# Fitting a nanobody to the helical face of a GerMN domain protein

The surface this nanobody covers is mostly helical: a run of leucines and isoleucines bordered by charged side chains, with a second helical stretch and some loops alongside. It belongs to a GerMN domain-containing protein from Clostridium botulinum. Nothing here has been measured, and every structure and outcome comes from a structure prediction model.

Target sequence: MYFNSSKDNKKVTITKEERIIKENELIGEIIVRELIKGPAVNSSLSPILPKNTRLLSFSINDGIAYVNLSKEAILTMSPVAEEACLRSLIWSLTQLPSIDKIKILVENKTVDTLGGNFNIAKPIGKSDVEQLEKR

Starting nanobody: QVQLQESGGGLVQAGGSLRLSCAASGRTDGIGFMGWFRQAPGKEREFVAAIRWSDDSTNYADSVKGRFTISRDNAKNTVYLQMNSLKPEDTAVYYCAAYAVYSGGFPSFYWGQGTQVTVSS

Predicted starting complex, target first:
């Protein structure tokens, strides 16, 4: 009688998936910290997020990256500024294979908006970014 | 844009060492971090190591911790990957990557063409 270690194979596969997710969580965290930090001090570039924003936590579950920001991330923005913020977060993070959408949290809670122009209560992906433009 | 050029790959016996280099050129003023990914045939590209430009902090995949060291040249947009105690499992194409933020545009990853590392048993 030959044993197929299907239980062991599932455990090995889950361990590989957990390792890949942990690696992508590490990279995702770095990406968000770079977006918060903004451009170089001597640059003419504008920050994508409010200057005092902090990343409180970052995790990936079922293809959704949960980006938990400090309360400073909520700040009245023009539609153009808010779109740039959301587009930057979504496009940067969804380049990672473990991430299809992002869910933005503020102080570990769902919020309706960051800047007052776009609804972010549900997870958002690349297709949602294409629909953010307003005429 | 950022252009990346890798060098230093090759064939090495298990237990040996290699040092990879990656030079960044073009619009490098927006680089937030640089690092290395690798891809074996038929496998997904996986993270290896990264170094942040602002404070030189480093991060490593668990599979390479203690064996690989990422560093950068103080005066240049060049990163290095010192690979020690190489194993056949380390055989892959190694890609340099840069994550850069630009004004008015969207942050992006930039990739080199890759350099082959082959570790024979």
């Amino acid at each position: 009688m030959y044993f197929n270690s299907s239980k062991d194979n599932k455990k090995v596969t889950i361990t590989k998936e957990e390792r890949i997710i942990k690696e992508n969580e590490l990279i995702g965290e770095i990406i968000v910290r770079e977006l918060i930090k903004g451009p170089a001090v001597n640059s003419s570039l504008s920050p994508i997020l409010p200057k005092n924003t902090r990343l409180l936590s970052f995790s990936i579950n079922d293809g959704i990256a949960y980006v938990n920001l400090s309360k400073e991330a909520i700040l009245t923005m023009s539609p153009v500024a808010e779109e740039a913020c959301l587009r930057s977060l979504i496009w940067s993070l969804t380049q990672l294979p473990s991430i299809d959408k992002i869910k933005i949290l503020v102080e570990n809670k769902t919020v309706d908006t960051l800047g007052g122009n776009f609804n972010i209560a549900k997870p958002i992906g690349k297709s949602d970014v294409e629909q953010l433009e307003k005429r | 844009q950022v252009q990346l050029q890798e060098s230093g790959g090759g064939l090495v016996q298990a237990g040996g060492s290699l040092r990879l280099s990656c030079a960044a050129s073009g619009r490098t003023d927006g680089i937030g971090f640089m690092g290395w990914f690798r891809q074996a045939p038929g496998k997904e590209r996986e993270f290896v190591a990264a170094i942040r430009w602002s404070d030189d902090s480093t991060n490593y995949a668990d599979s390479v911790k203690g064996r690989f060291t990422i560093s950068r040249d103080n005066a240049k947009n060049t990163v290095y990957l010192q690979m020690n105690s190489l194993k056949p499992e380390d055989t892959a194409v190694y890609y340099c990557a840069a994550y850069a933020v630009y004004s008015g545009g969207f942050p992006s990853f930039y990739w080199g063409q890759g350099t082959q590392v082959t570790v024979s048993s």

Residues are numbered sequentially along each chain, without an antibody numbering scheme. At the start, the binder's Phe33, Phe37 and Phe47 cover the target's Leu26, Ile27, Ile30 and Ile31, and the binder's Arg52 forms a salt bridge with target Glu34. CDR3 reaches across to the target's second helix, around Ser88 and Ser92. Each variant adds one mutation to the current lead, initially this starting design.

## S103T

With S103T in CDR3, predicted affinity for the target is maintained. Serine and threonine both rest against the target's Leu45, in a loop, and the extra methyl group finds no new partner. The lead keeps its serine.

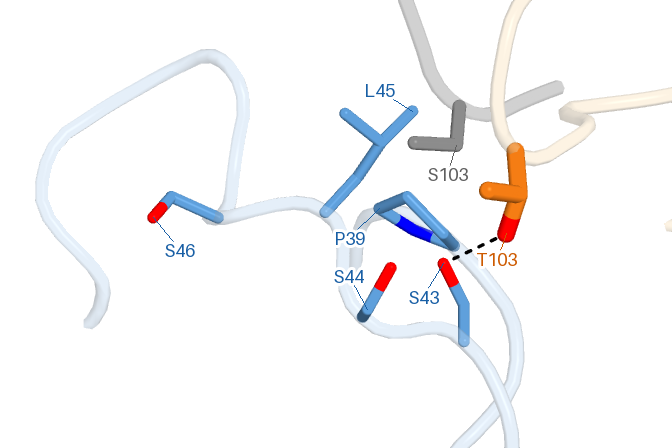
S103T near the target's Pro39, Ser44 and Leu45, with the old side chain gray, the new one orange and target residues blue. Throughout, dashed lines are the polar contacts of just the one model drawn; only those that persist from model to model count as bonds in the text.

## F109T

Modelling F109T suggests much poorer binding. In the lead, this CDR3 phenylalanine lies against the target's Ile31 and Gln95. The variant yields no reliable pose, so its contacts cannot be read, but a small polar threonine is probably unable to cover the hydrophobic Ile31 as the ring does.

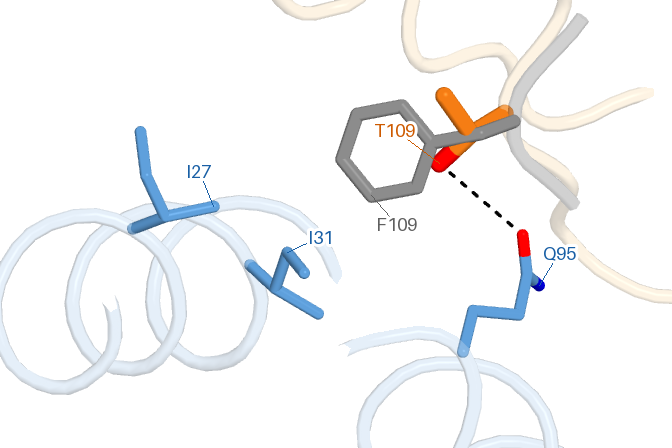
F109T with the target's Ile27, Ile31 and Gln95.

## Y99S

With Y99S in place, predicted binding is far weaker than for the current lead. Tyr99, in CDR3, spans both target helices, touching Ile31 and Glu34 on one and hydrogen-bonding to Ser92 on the other. The model cannot place the serine variant with confidence. Serine keeps a hydroxyl, but presumably lacks the reach and bulk to connect these residues.

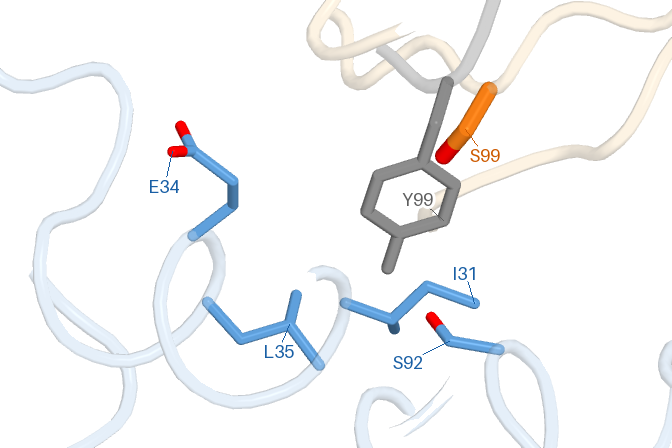
Y99S among the target's Ile31, Glu34, Leu35 and Ser92.

## G32N

Carrying G32N in CDR1, the binder is predicted to bind like the current lead. Asparagine, like glycine, only grazes the target's Glu34, but the pose shifts. The binder's Phe33 gains target Ile27, while its Tyr99, Ser103 and Pro107 lose target Glu34, Leu45 and Ser88, respectively. The rearrangement brings no net benefit, and glycine stays.

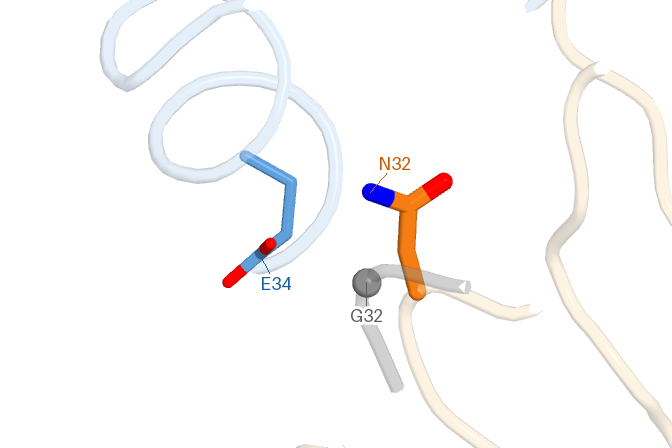
G32N beside the target's Glu34.

## Y102H

For Y102H, the model expects binding to hold. This CDR3 tyrosine just brushes the target's Leu45, and histidine is equally tenuous against target Pro39. The binder's Val101 picks up that proline as its Ser103 lets go of Leu45. Neither ring seems to contribute much, and the mutation is not retained.

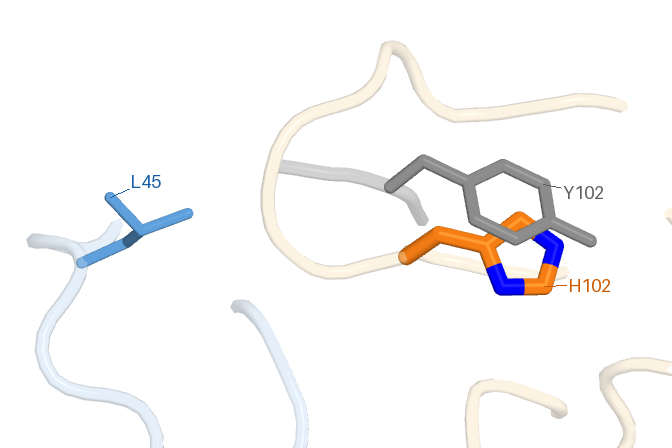
Y102H near the target's Leu45.

## V101F

Per the model, V101F probably boosts affinity. Valine at this CDR3 position scarcely reaches the target's Leu35 and Ile48, whereas phenylalanine settles against target Glu34, Leu35, Gly38 and Pro39, where the helix gives way to a loop. Glycine and proline offer a good surface for a flat ring, which likely fills space that valine leaves empty.

Elsewhere, the binder's Asp62 gains a salt bridge with target Lys22, and the backbone of its Pro107 gains a hydrogen bond to target Ser92. Binder Ser103 loosens from target Leu45. This variant becomes the current lead.

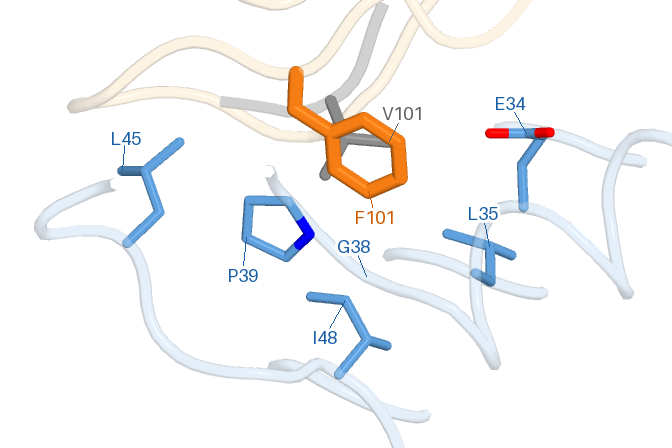
V101F with the target's Glu34, Leu35, Gly38, Pro39 and Ile48.

## P107R

With P107R, predicted affinity worsens sharply. The CDR3 proline sits against the target's Leu35 and Ser88 and makes the backbone hydrogen bond to Ser92. Arginine gives up all of this for a salt bridge with target Glu34, which in turn loses contact with the binder's Phe33 and Phe101. The new ion pair appears to be poor compensation for the lost packing.

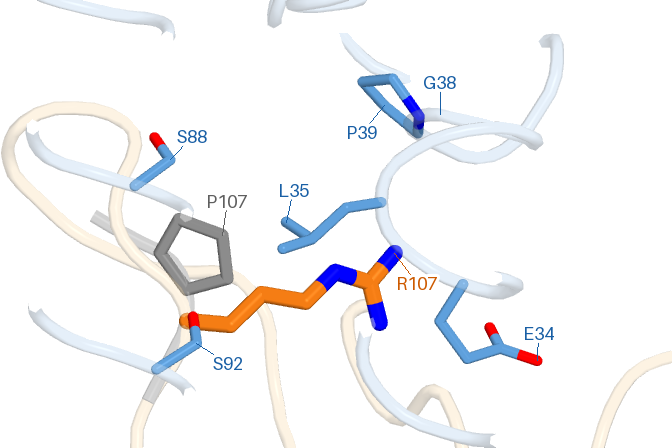
P107R with the target's Glu34, Leu35, Ser88 and Ser92.

## Y99D

The prediction for Y99D suggests far poorer binding. Aspartate still touches the target's Ile31 and hydrogen-bonds to Ser92, but it loses Glu34. The pose shifts, taking the binder's Phe47 off target Leu26. A negative charge near Glu34 may be unwelcome, but since neutral serine also fares badly, the missing aromatic ring is the simpler explanation. Keeping the hydrogen bond is not enough.

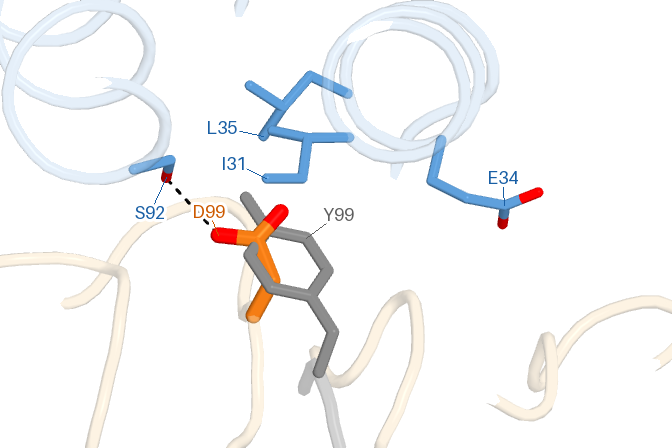
Y99D among the target's Ile31, Glu34, Leu35 and Ser92.

## G32L

With G32L in place, modelled binding is much weaker than for the current lead. Leucine presses against the target's Glu34, which glycine hardly meets. Meanwhile, the binder's Tyr99 loses Glu34, and its Phe101 slips from target Glu34 and Leu35 toward Leu45. The added contact seems to come at the expense of two well-placed rings.

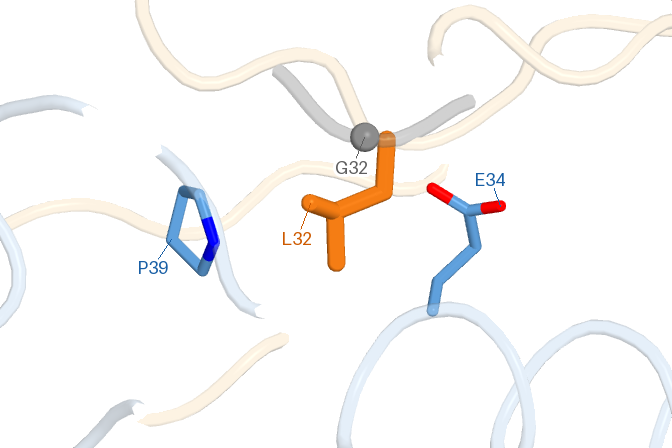
G32L near the target's Glu34 and Pro39.

## P107I

Carrying P107I, the binder is expected to bind far worse than the current lead. Isoleucine keeps the contact with the target's Leu35, but loses Ser88 and the backbone hydrogen bond to Ser92. Farther off, the binder's Phe37 leaves target Ile27. Hydrophobicity alone does not replace proline, whose compact ring and restricted backbone probably help shape CDR3.

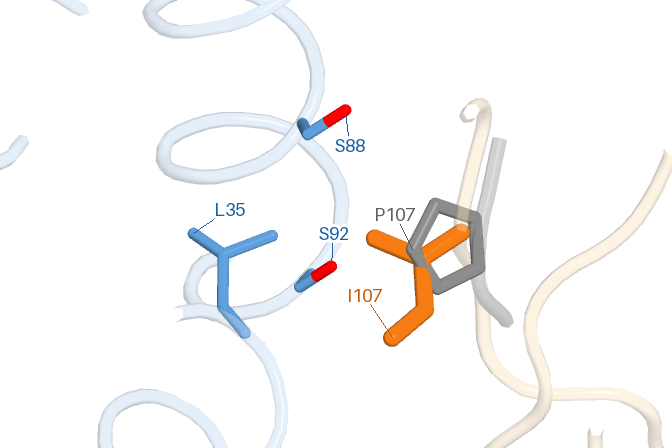
P107I with the target's Leu35, Ser88 and Ser92.

## G32Y

For G32Y, the model expects binding to fall. Tyrosine reaches the target's Glu34, Leu35, Gly38 and Pro39, the very patch that the binder's Phe101 covers in the lead. The binder's Phe33 loses Glu34, and its Arg52 comes close to the like-charged target Lys37.

Crowding is a plausible cause, although the smaller leucine does more harm, so size cannot be the whole story. The tolerated asparagine made little contact and was tested before Phe101 was present.

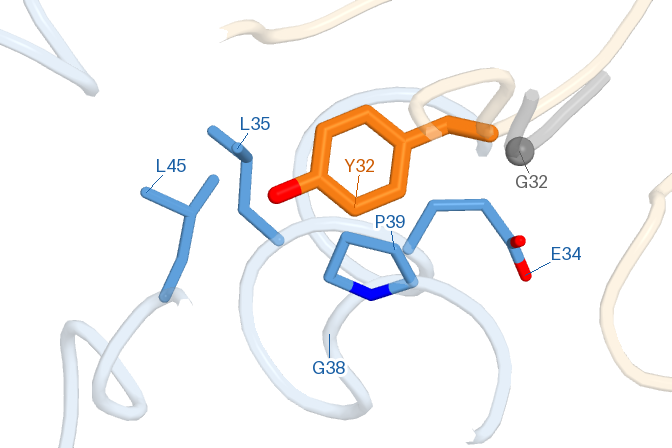
G32Y with the target's Glu34, Leu35, Gly38 and Pro39.

## P107T

According to the model, P107T probably lowers affinity a great deal. Threonine hydrogen-bonds to the target's Ser92 but no longer nestles against Leu35 or Ser88, and the binder's Phe33 and Tyr99 both lose target Glu34. Charged, hydrophobic and polar replacements all lose the Ser88 contact and all fare badly, which points to the shape of proline itself.

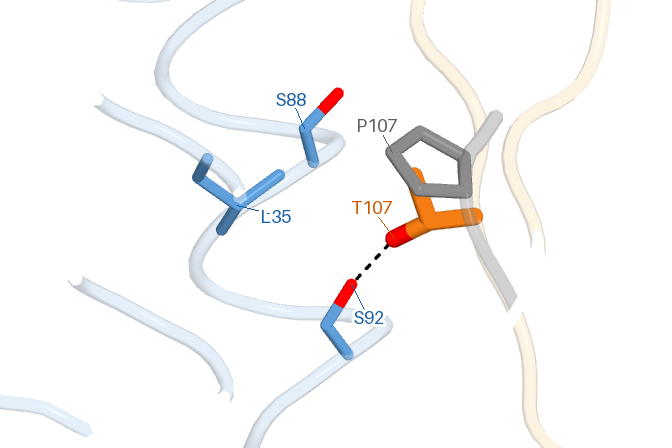
P107T with the target's Leu35, Ser88 and Ser92.

## S103K

With S103K, computed affinity is maintained. In the current lead, serine makes only glancing contact with the target's Leu45, and the longer lysine lies against it properly. That brings no evident gain, perhaps because the contact is at the rim of the interface. The lead is unchanged.

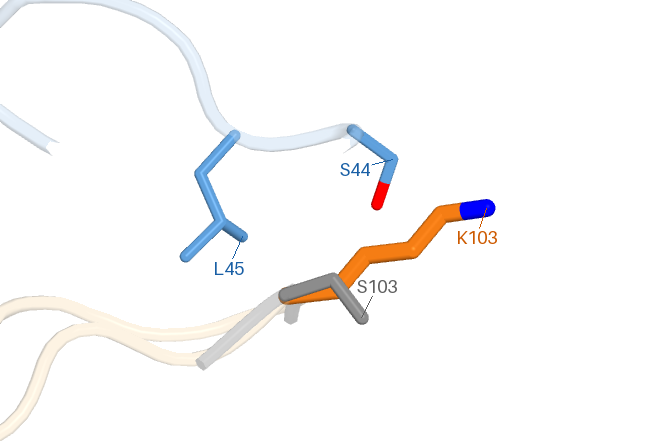
S103K beside the target's Ser44 and Leu45.

## F33Y

Modelling F33Y suggests much poorer binding. This CDR1 phenylalanine rests on the target's Ile30, Ile31 and Glu34, and adding a single hydroxyl leaves the model without a dependable pose. The cause can only be inferred: a snug, largely hydrophobic site may offer the hydroxyl neither room nor a hydrogen-bonding partner.

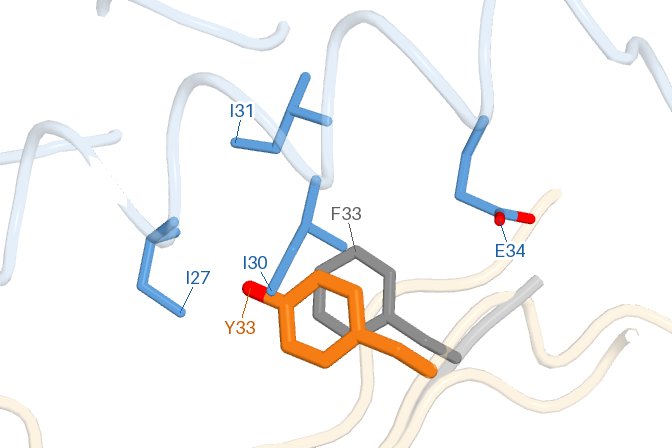
F33Y with the target's Ile27, Ile30, Ile31 and Glu34.

## F106E

With F106E in place, predicted binding is about the same as for the current lead. The CDR3 phenylalanine contacts the target's Ala84, Arg87 and Ser88. Glutamate keeps the last two and forms a salt bridge with Arg87, while the binder's Phe101 gains target Ile48. The ion pair may simply offset the lost ring, and the mutation is not carried forward.

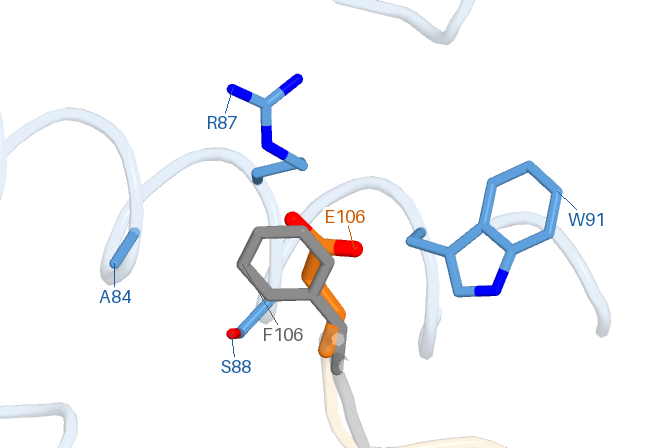
F106E with the target's Ala84, Arg87, Ser88 and Trp91.

## S103V

Carrying S103V, the binder is predicted to bind like the current lead. Valine only skims the target's Ser44 and Leu45, much as serine skims Leu45. With threonine, lysine and valine all making little difference, this position looks peripheral, and serine remains.

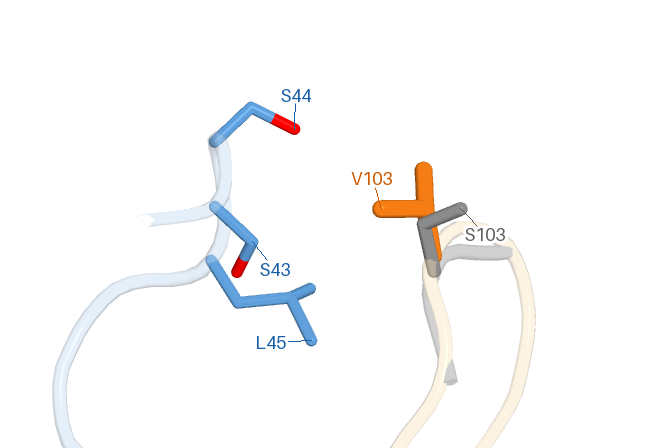
S103V near the target's Ser43, Ser44 and Leu45.

## F106M

For F106M, the model expects binding to hold. Methionine keeps the target's Arg87 and exchanges Ala84 and Ser88 for Trp91, while the binder's Pro107 gains target Ile48. A flexible hydrophobic chain apparently serves as well as the aromatic ring, but no better, so the lead stands.

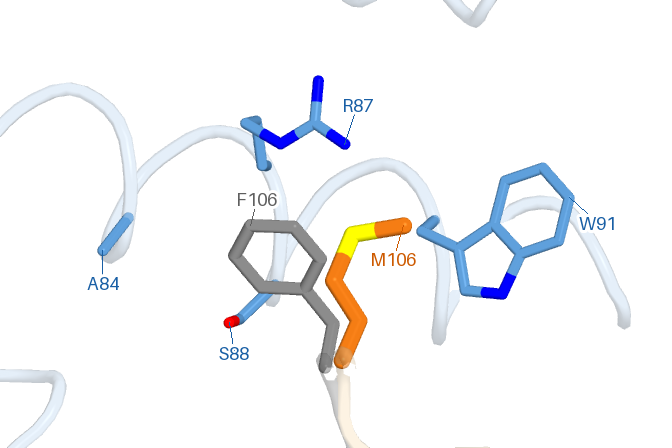
F106M with the target's Ala84, Arg87, Ser88 and Trp91.

## F106P

Per the model, F106P probably boosts affinity. Proline gives up the target's Ala84 but touches Arg87, Ser88 and Trp91 together, where glutamate and methionine each manage only part of that set. The binder's Phe101 and Pro107 also both reach target Ile48. Consecutive prolines restrict the backbone, and may hold CDR3 in a shape that suits this helix. The variant becomes the current lead.

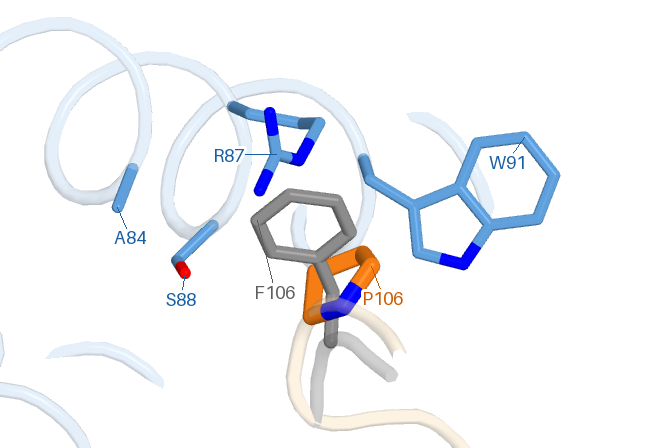
F106P with the target's Ala84, Arg87, Ser88 and Trp91.

## The design with V101F and F106P

The best design overall carries V101F and F106P, both in CDR3. It is predicted to bind far better than the starting nanobody, and its interface is modelled with confidence.

Final nanobody: QVQLQESGGGLVQAGGSLRLSCAASGRTDGIGFMGWFRQAPGKEREFVAAIRWSDDSTNYADSVKGRFTISRDNAKNTVYLQMNSLKPEDTAVYYCAAYAFYSGGPPSFYWGQGTQVTVSS

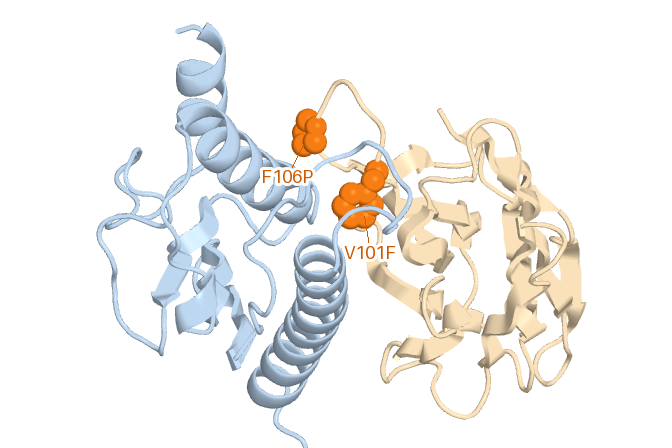
The whole final complex, with the target pale blue, the binder pale orange and the side chains changed by V101F and F106P as orange spheres.

## What this target wants from a binder

The predictions favor aromatic cover over the target's hydrophobic helix. The binder's Phe33, Tyr99 and Phe109 converge on target Ile31, and every replacement tried for them is very costly, even an added hydroxyl at 33. Tyr99 also links the two helices through its hydrogen bond to target Ser92. Phenylalanine at binder position 101 extends the cover to the target's Leu35, Gly38, Pro39 and Ile48.

Against the second helix, the model prefers proline at both binder positions 106 and 107. Position 106 accepts other chemistry, whereas 107 accepts none of the alternatives tried. The binder's Phe37 and Phe47 contact target Ile27, and its Glu46, Arg52 and Asp62 form salt bridges with target Arg19, Glu34 and Lys22, but these residues were never varied, so their importance is untested.

Binder positions 102 and 103 look permissive but unrewarding. The predictions argue against shrinking the central rings, putting bulky hydrophobic residues in place of the binder's Gly32, or trading close packing for a salt bridge or hydrogen bond. They favor filling vacant space while leaving the neighboring contacts in place.